Mutating an antibody Fv against a Frankiaceae aminotransferase

The target is an aminotransferase from Frankiaceae, possibly one domain of it: MAAFTVDARGRRCPLPIIELARRIGELDLAATLVLWADDPAADLDVPAWCRMRAQELVATRALPTGGTAYLVRRLT

The starting Fv has a heavy chain (HC) and a light chain (LC), each numbered sequentially: VH: QVQLVQSGAEVKKPGASVKVSCKAFGYTFTDYTIHWVRQAPGQGLEWVGWIYPGNGKTNYAQKFQGRVTMTRDTSISTAYMELSRLRSDDTAVYYCARLWDISQPLDTNDYWGQGTMVTVSS VL: DIQMTQSPSSVSASVGDRVTIACRASQSIKNNLNWYQQRPGKAPQLLIYAANNLQSGVPSRFSGSGSGTDFTLTINSLQPEDFATYYCQQDYDTSYTFGGGTKLEIK

Modelled complex:
Amino acid sequence: MAAFTVDARGRRCPLPIIELARRIGELDLAATLVLWADDPAADLDVPAWCRMRAQELVATRALPTGGTAYLVRRLT
Amino acid sequence: QVQLVQSGAEVKKPGASVKVSCKAFGYTFTDYTIHWVRQAPGQGLEWVGWIYPGNGKTNYAQKFQGRVTMTRDTSISTAYMELSRLRSDDTAVYYCARLWDISQPLDTNDYWGQGTMVTVSS
Amino acid sequence: DIQMTQSPSSVSASVGDRVTIACRASQSIKNNLNWYQQRPGKAPQLLIYAANNLQSGVPSRFSGSGSGTDFTLTINSLQPEDFATYYCQQDYDTSYTFGGGTKLEIK
């Protein structure tokens, strides 16, 4: 139902992506999680990872502290 | 329990200013953005702006630029909204709210203050 | 600021009916669209976030759909407690614009 938040601020890529990959397995299908990341590389890496892994990047939003929140839905 | 408690009703004349307070309880005040939303009698919701108490960053609706100032005092977990050069169409209930979105931790709902009626009459 | 247009402004329906409410953004807001319920005399409450994600505790008869500029809130099998005004709200840019609201009345 309601997703959880993975706070990966302060971590450089690929670490936010590794955590995303690990934590998405905790979701039921169609459930969501939110990743917070502030490494600029995540702006490219999160969408790319979602495409590669056939998951859905539903929405993004700027964090008030800098960086981006990524809402990801598990499809597989 | 998360709670937002607002200051009491205000009656003002056109041209005056009003400052509404919003005291936060039950959570880490500096971690969550506080929004201000107003609702004129019988009308819809209108977003005024937000403040992030952690660093004091603000963003105001274009309509209110130059007339609104949002501040906070982290020592007493309180946010403020000041609206200047009041006119009769500023008459509304003003809410502070912790609006949930994906830039906020997911394990909480939205929370609204009880509202503060500001009446501007000549 | 992004303009949000809701329709209809009010709707009358019976218990058990399916009701749909539309919301249109003046530009693409992707999936950054939330739905709120406001009961008379109460503050609003979040129902749906990111277009189609139900907030915790929201009955499954509520659903959201759409992306880009056109969004729909659907209530299947309307219940008496669903009497309220419903607002869409965008959080795509920094301006958090609300729609004008749709008042749902039971006949």

All structures here, and all verdicts on whether a mutation strengthens, weakens or maintains binding, are computed rather than measured.

LC Tyr96→Glu is predicted to be tolerated, performing about as well as the starting design, our initial reference. In CDR-L3, the tyrosine lies against target Arg61 and hydrogen-bonds to it. Glutamate replaces these contacts with a salt bridge to the same arginine. One way of engaging Arg61 seems to compensate for the other, and the reference is unchanged.

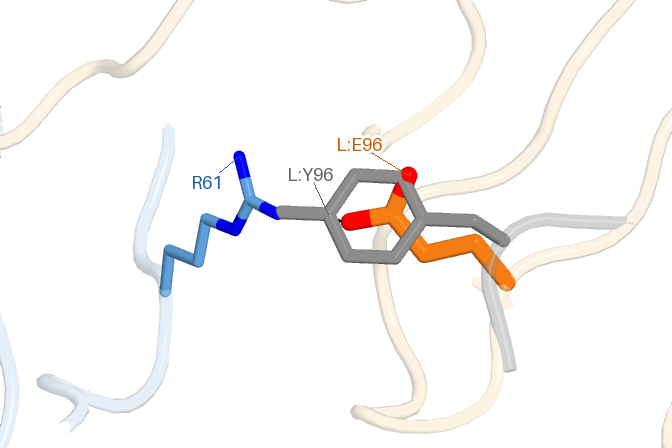
LC Tyr96→Glu beside target Arg61, with the old binder laid onto the new pose, the old side chain gray, the new one orange and the target blue. Here and below, any dashes link polar atoms that lie close in one sampled model; some don't hold up in repeat predictions, and the text doesn't count them.

The HC Asn55→Phe mutant is predicted to bind far more weakly and is discarded. This CDR-H2 asparagine only grazes target Pro64. The mutant cannot be placed reliably on the target, so its contacts offer no explanation, although a bulky ring may be hard to accommodate here.

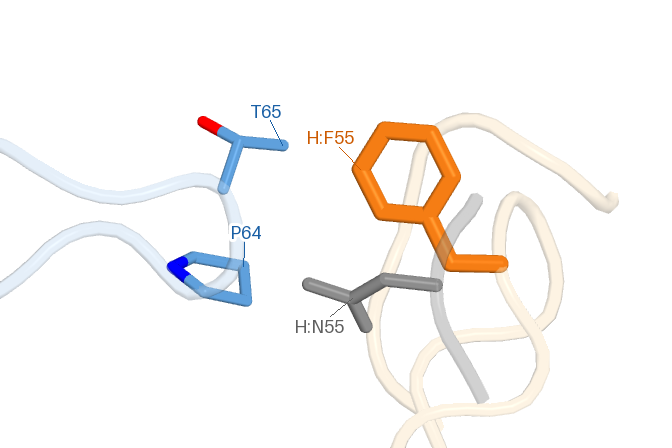
HC Asn55→Phe with target Pro64 and Thr65.

HC Ile102→Gln is predicted to be severely damaging. From CDR-H3, isoleucine nestles against target Ala59, Thr60, Arg61, Ala69 and Leu71, a stretch of strand surface rich in nonpolar groups. The mutant yields no dependable model of the complex, but a polar amide probably suits this patch poorly. Isoleucine stays.

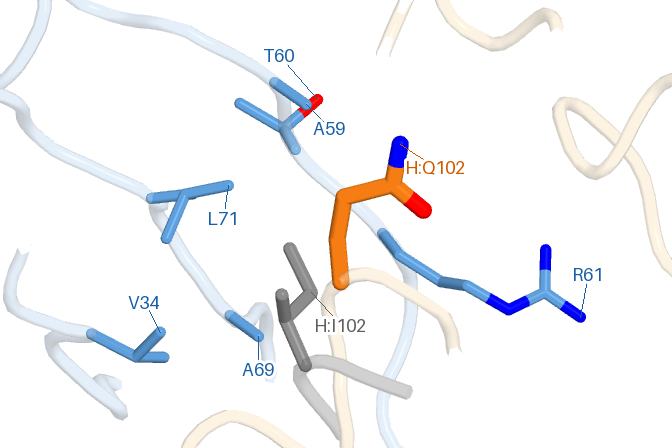
HC Ile102→Gln among target Val34, Ala59, Thr60, Arg61, Ala69 and Leu71.

Weaker binding is predicted for HC Asp101→Tyr, also in CDR-H3. Aspartate both rests against target Arg61 and forms a salt bridge with it. Tyrosine keeps the packing but has no charge to offer, which suggests that the ion pair matters. The reference keeps aspartate.

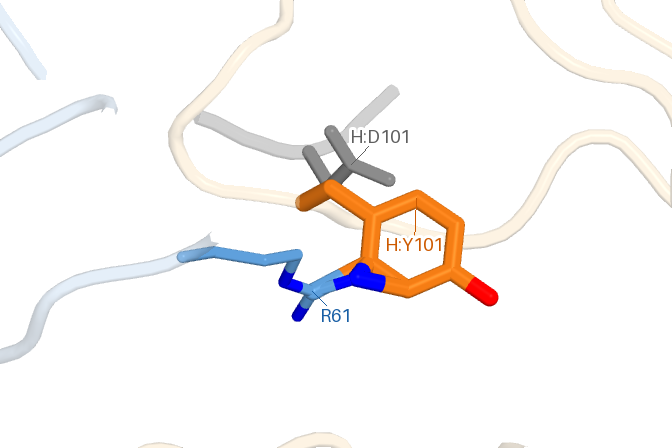
HC Asp101→Tyr next to target Arg61.

The LC Asn31→Lys mutant is predicted to bind more tightly. In CDR-L1, asparagine hydrogen-bonds to the backbone of target Val58. The longer lysine lies along Val58 and reaches target Glu56 to form a salt bridge, apparently outweighing the cost of approaching the positive target Arg73. Elsewhere, LC Tyr49 gains a hydrogen bond to the backbone of target Ala2, while LC Tyr96 loses its hydrogen bond to Arg61. This mutant becomes the reference.

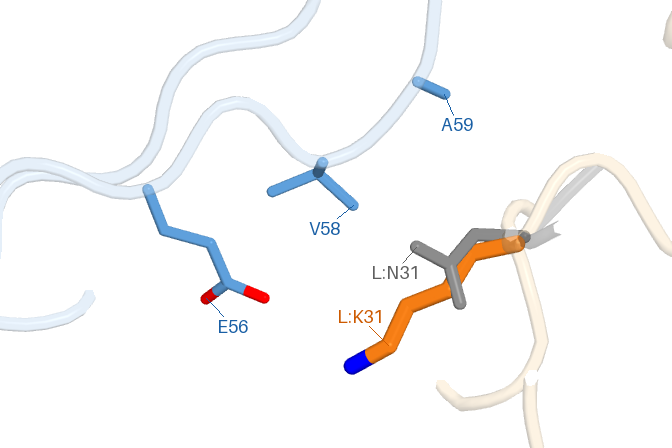
LC Asn31→Lys with target Glu56, Val58 and Ala59.

HC Asn109→Asp leaves predicted binding essentially unchanged from the new reference. Neither residue at this CDR-H3 position makes a lasting contact with the target, so the added charge has no evident partner there. HC Leu106 picks up packing against target Met1 without clear benefit, and the mutation is not carried forward.

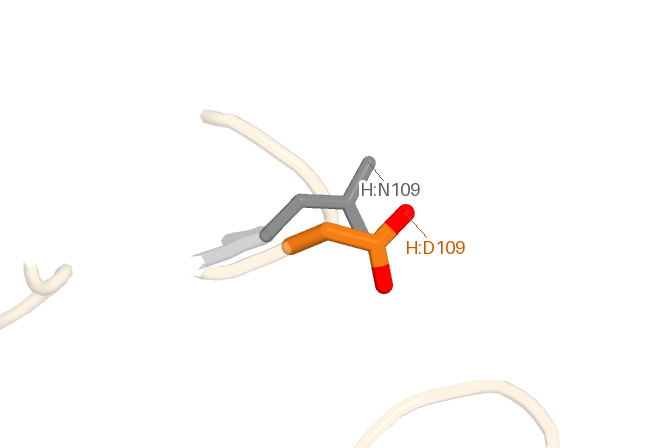
HC Asn109→Asp, with no target residue near enough to be drawn.

HC Trp50→Ala is predicted to be damaging and is set aside. The CDR-H2 tryptophan only brushes target Arg61, and alanine has no stable contact. On the other chain, LC Lys31 loses its packing against target Val58 and its proximity to Arg73. The large ring may therefore support the shape of the binding site more than its slight direct contact suggests.

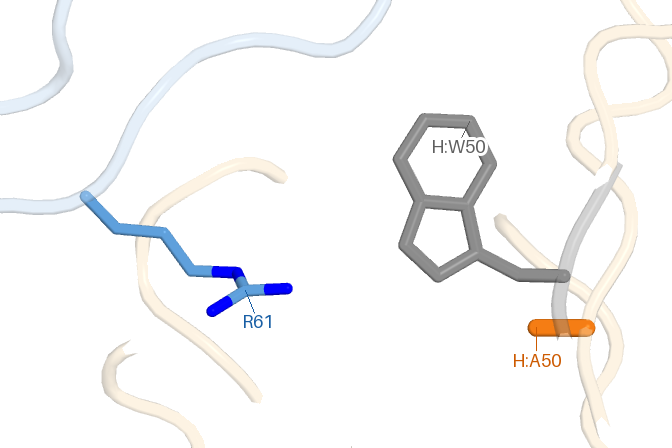
HC Trp50→Ala near target Arg61.

With HC Gln104→Lys, the Fv is predicted to bind more weakly. Glutamine in CDR-H3 lightly touches target Trp36 and Pro64, whereas lysine skims only Trp36, and the binder shifts on the target. HC Asp101 loses its packing against Arg61, and HC Ile102 loses contact with target Val34 and a backbone hydrogen bond to Trp36. New contacts from HC Trp50, Trp100 and Ser103 apparently fail to compensate, and glutamine is retained.

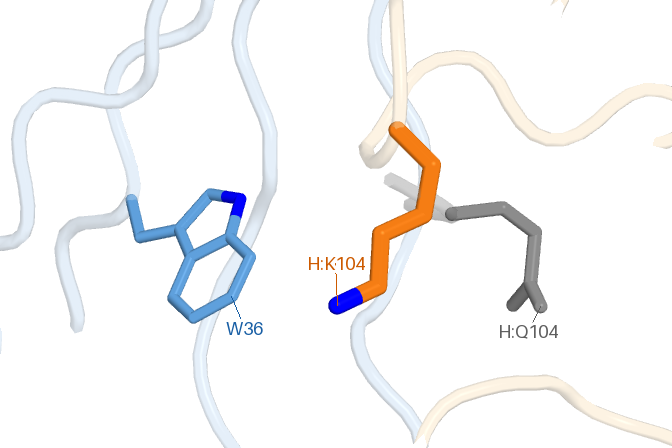
HC Gln104→Lys beside target Trp36, with the old binder laid onto the new pose.

Much weaker binding is predicted for HC Tyr52→Ile, which is rejected. The CDR-H2 tyrosine covers Pro64 and Thr65 in a target loop, while isoleucine reaches only Pro64. HC Asn55 also loses a hydrogen bond to the Pro64 backbone, and HC Ile102 and Ser103 lose some packing, although LC Tyr96 regains its bond to target Arg61. The broad ring probably helps seat this loop against the heavy chain.

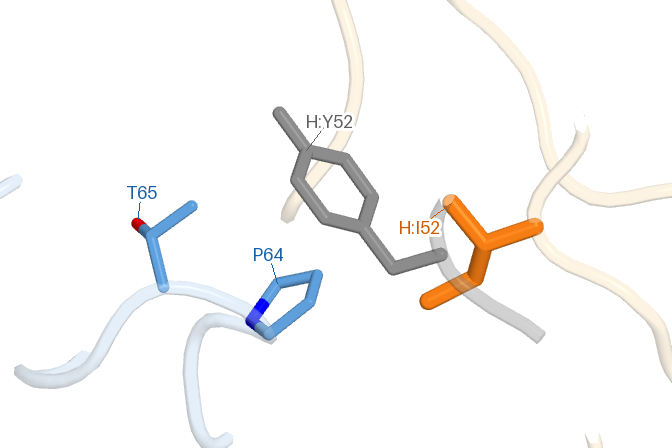
HC Tyr52→Ile with target Pro64 and Thr65.

HC Asp101→Phe is predicted to be highly damaging. Phenylalanine touches target Leu63 and Pro64 as well as Arg61, but the salt bridge is gone and the binder shifts. Other heavy-chain residues gain packing, while HC Asn55 and Ile102 lose hydrogen bonds. Taken with the tyrosine mutant, this suggests that aromatic surface cannot replace the negative charge, so aspartate remains.

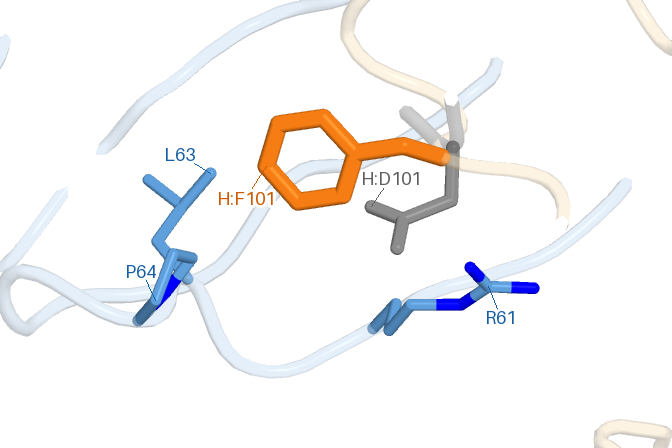
HC Asp101→Phe with target Arg61, Leu63 and Pro64.

The HC Ile102→Asn mutant is predicted to bind far more weakly and is dropped. Asparagine keeps the reference's contacts with target Val34 and Leu71 and hydrogen-bonds to the backbone of Ala69. However, it gives up packing against Ala59, Thr60, Arg61 and Ala69, along with the backbone hydrogen bond to Trp36. As with glutamine, the likely lesson is that this patch needs hydrophobic bulk more than a polar partner.

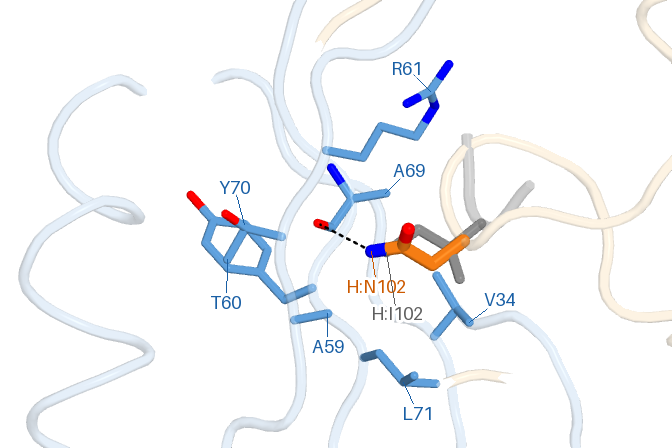
HC Ile102→Asn among target Val34, Ala59, Thr60, Arg61, Ala69, Tyr70 and Leu71.

For HC Tyr52→Arg, the prediction is weaker binding. Like isoleucine, arginine keeps target Pro64 but loses Thr65, and the hydrogen bond from HC Asn55 again disappears. The contacts do not clearly explain why the penalty is smaller this time. Both substitutions point to a preference for tyrosine's flat ring, which the reference keeps.

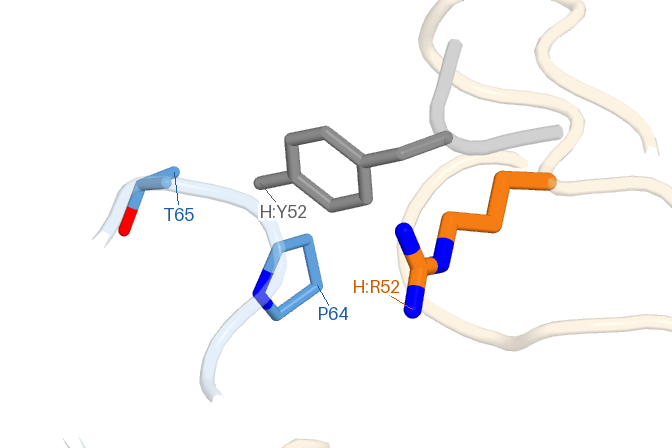
HC Tyr52→Arg with target Pro64 and Thr65.

HC Ser103→Phe is predicted to be very damaging and is not adopted. The small CDR-H3 serine fits against target Arg61 and Leu63. No trustworthy placement emerges for the mutant, so crowding by the much larger ring is only a plausible guess.

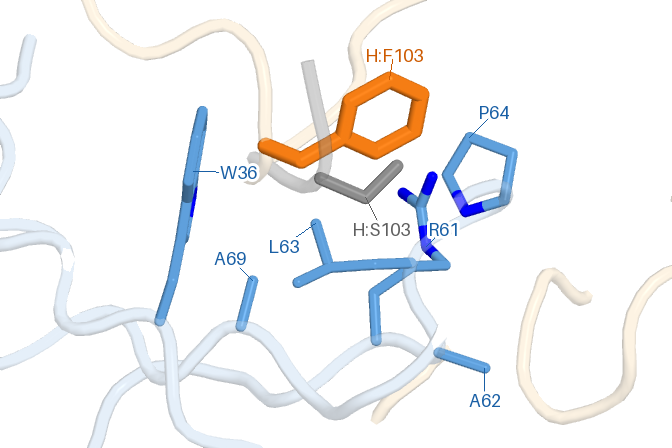
HC Ser103→Phe among target Trp36, Arg61, Ala62, Leu63, Pro64 and Ala69.

LC Lys30→Leu is predicted to be strongly advantageous. This CDR-L1 lysine has no persistent target contact, whereas leucine settles against target Leu57 and Ala59, nonpolar strand residues that suit its hydrocarbon side chain. Next door, LC Lys31 gains a backbone-to-backbone hydrogen bond with target Val58. HC Trp50 now meets target Pro64, and HC Ile102 reaches target Tyr70 while releasing Val34 and Trp36. HC Ser103 loses its packing against Arg61. The improvement probably comes from covering hydrophobic surface and seating CDR-L1 more closely along the strand. This mutant becomes the reference.

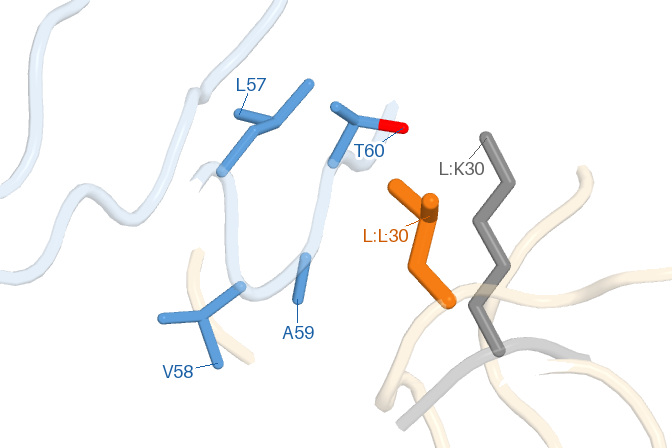
LC Lys30→Leu with target Leu57, Val58, Ala59 and Thr60.

HC Leu106→Phe is predicted to be tolerated, with no clear gain. The CDR-H3 leucine makes only glancing contact with target Met1, while phenylalanine lies against target Ala3 and Phe4. The contacts do not explain why this added packing brings no benefit, and the reference stands.

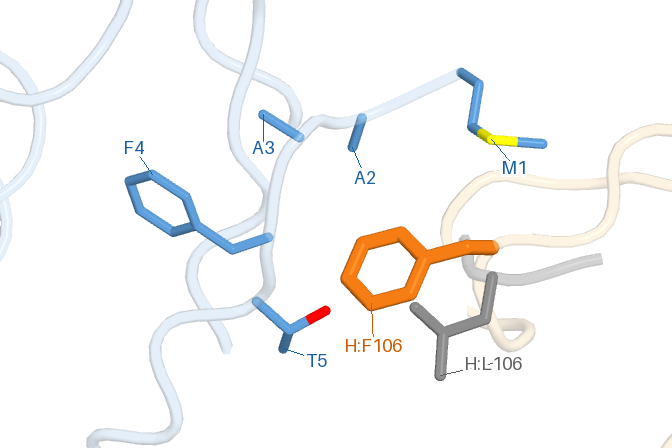
HC Leu106→Phe beside target Met1, Ala2, Ala3, Phe4 and Thr5.

The best design overall carries LC Lys30→Leu and LC Asn31→Lys and is predicted to bind far more tightly than the starting Fv: VH: QVQLVQSGAEVKKPGASVKVSCKAFGYTFTDYTIHWVRQAPGQGLEWVGWIYPGNGKTNYAQKFQGRVTMTRDTSISTAYMELSRLRSDDTAVYYCARLWDISQPLDTNDYWGQGTMVTVSS VL: DIQMTQSPSSVSASVGDRVTIACRASQSILKNLNWYQQRPGKAPQLLIYAANNLQSGVPSRFSGSGSGTDFTLTINSLQPEDFATYYCQQDYDTSYTFGGGTKLEIK

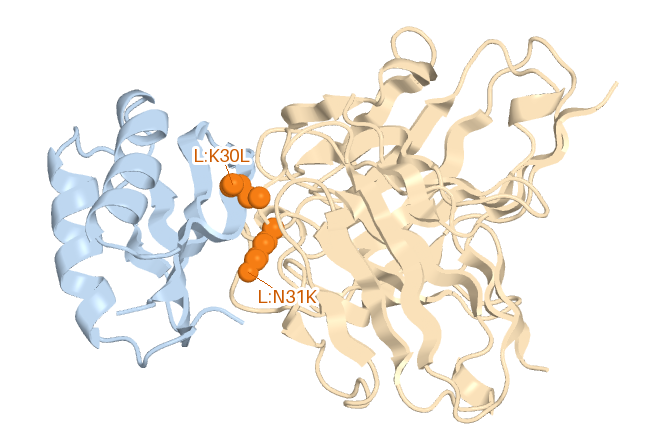
The whole final complex, with the target pale blue, the binder pale orange and the side chains that differ from the start as orange spheres.

Against this target, the predictions favor a CDR-L1 that matches the strand running from Glu56 to Thr60. That means a hydrophobic side chain at LC position 30 for target Leu57 and Ala59, and a long, positive one at LC position 31 for Glu56, while LC Asn32 hydrogen-bonds to the Thr60 backbone. Target Arg61 is best served by a negative charge at HC position 101, supported by backbone hydrogen bonds from CDR-L3. The patch around target Ala59, Ala69 and Leu71 favors a branched hydrophobic residue at HC position 102, and the loop at Pro64 and Thr65 favors the rings of HC Trp50 and Tyr52 alongside the hydrogen bond from HC Asn55.

In the heavy chain, the predictions argue against polar amides at 102, aromatics at 101, phenylalanine at 55 or 103, lysine at 104, and removing the rings at 50 or 52. LC position 96 and HC positions 106 and 109 accept the substitutions tried, but with no predicted gain in binding.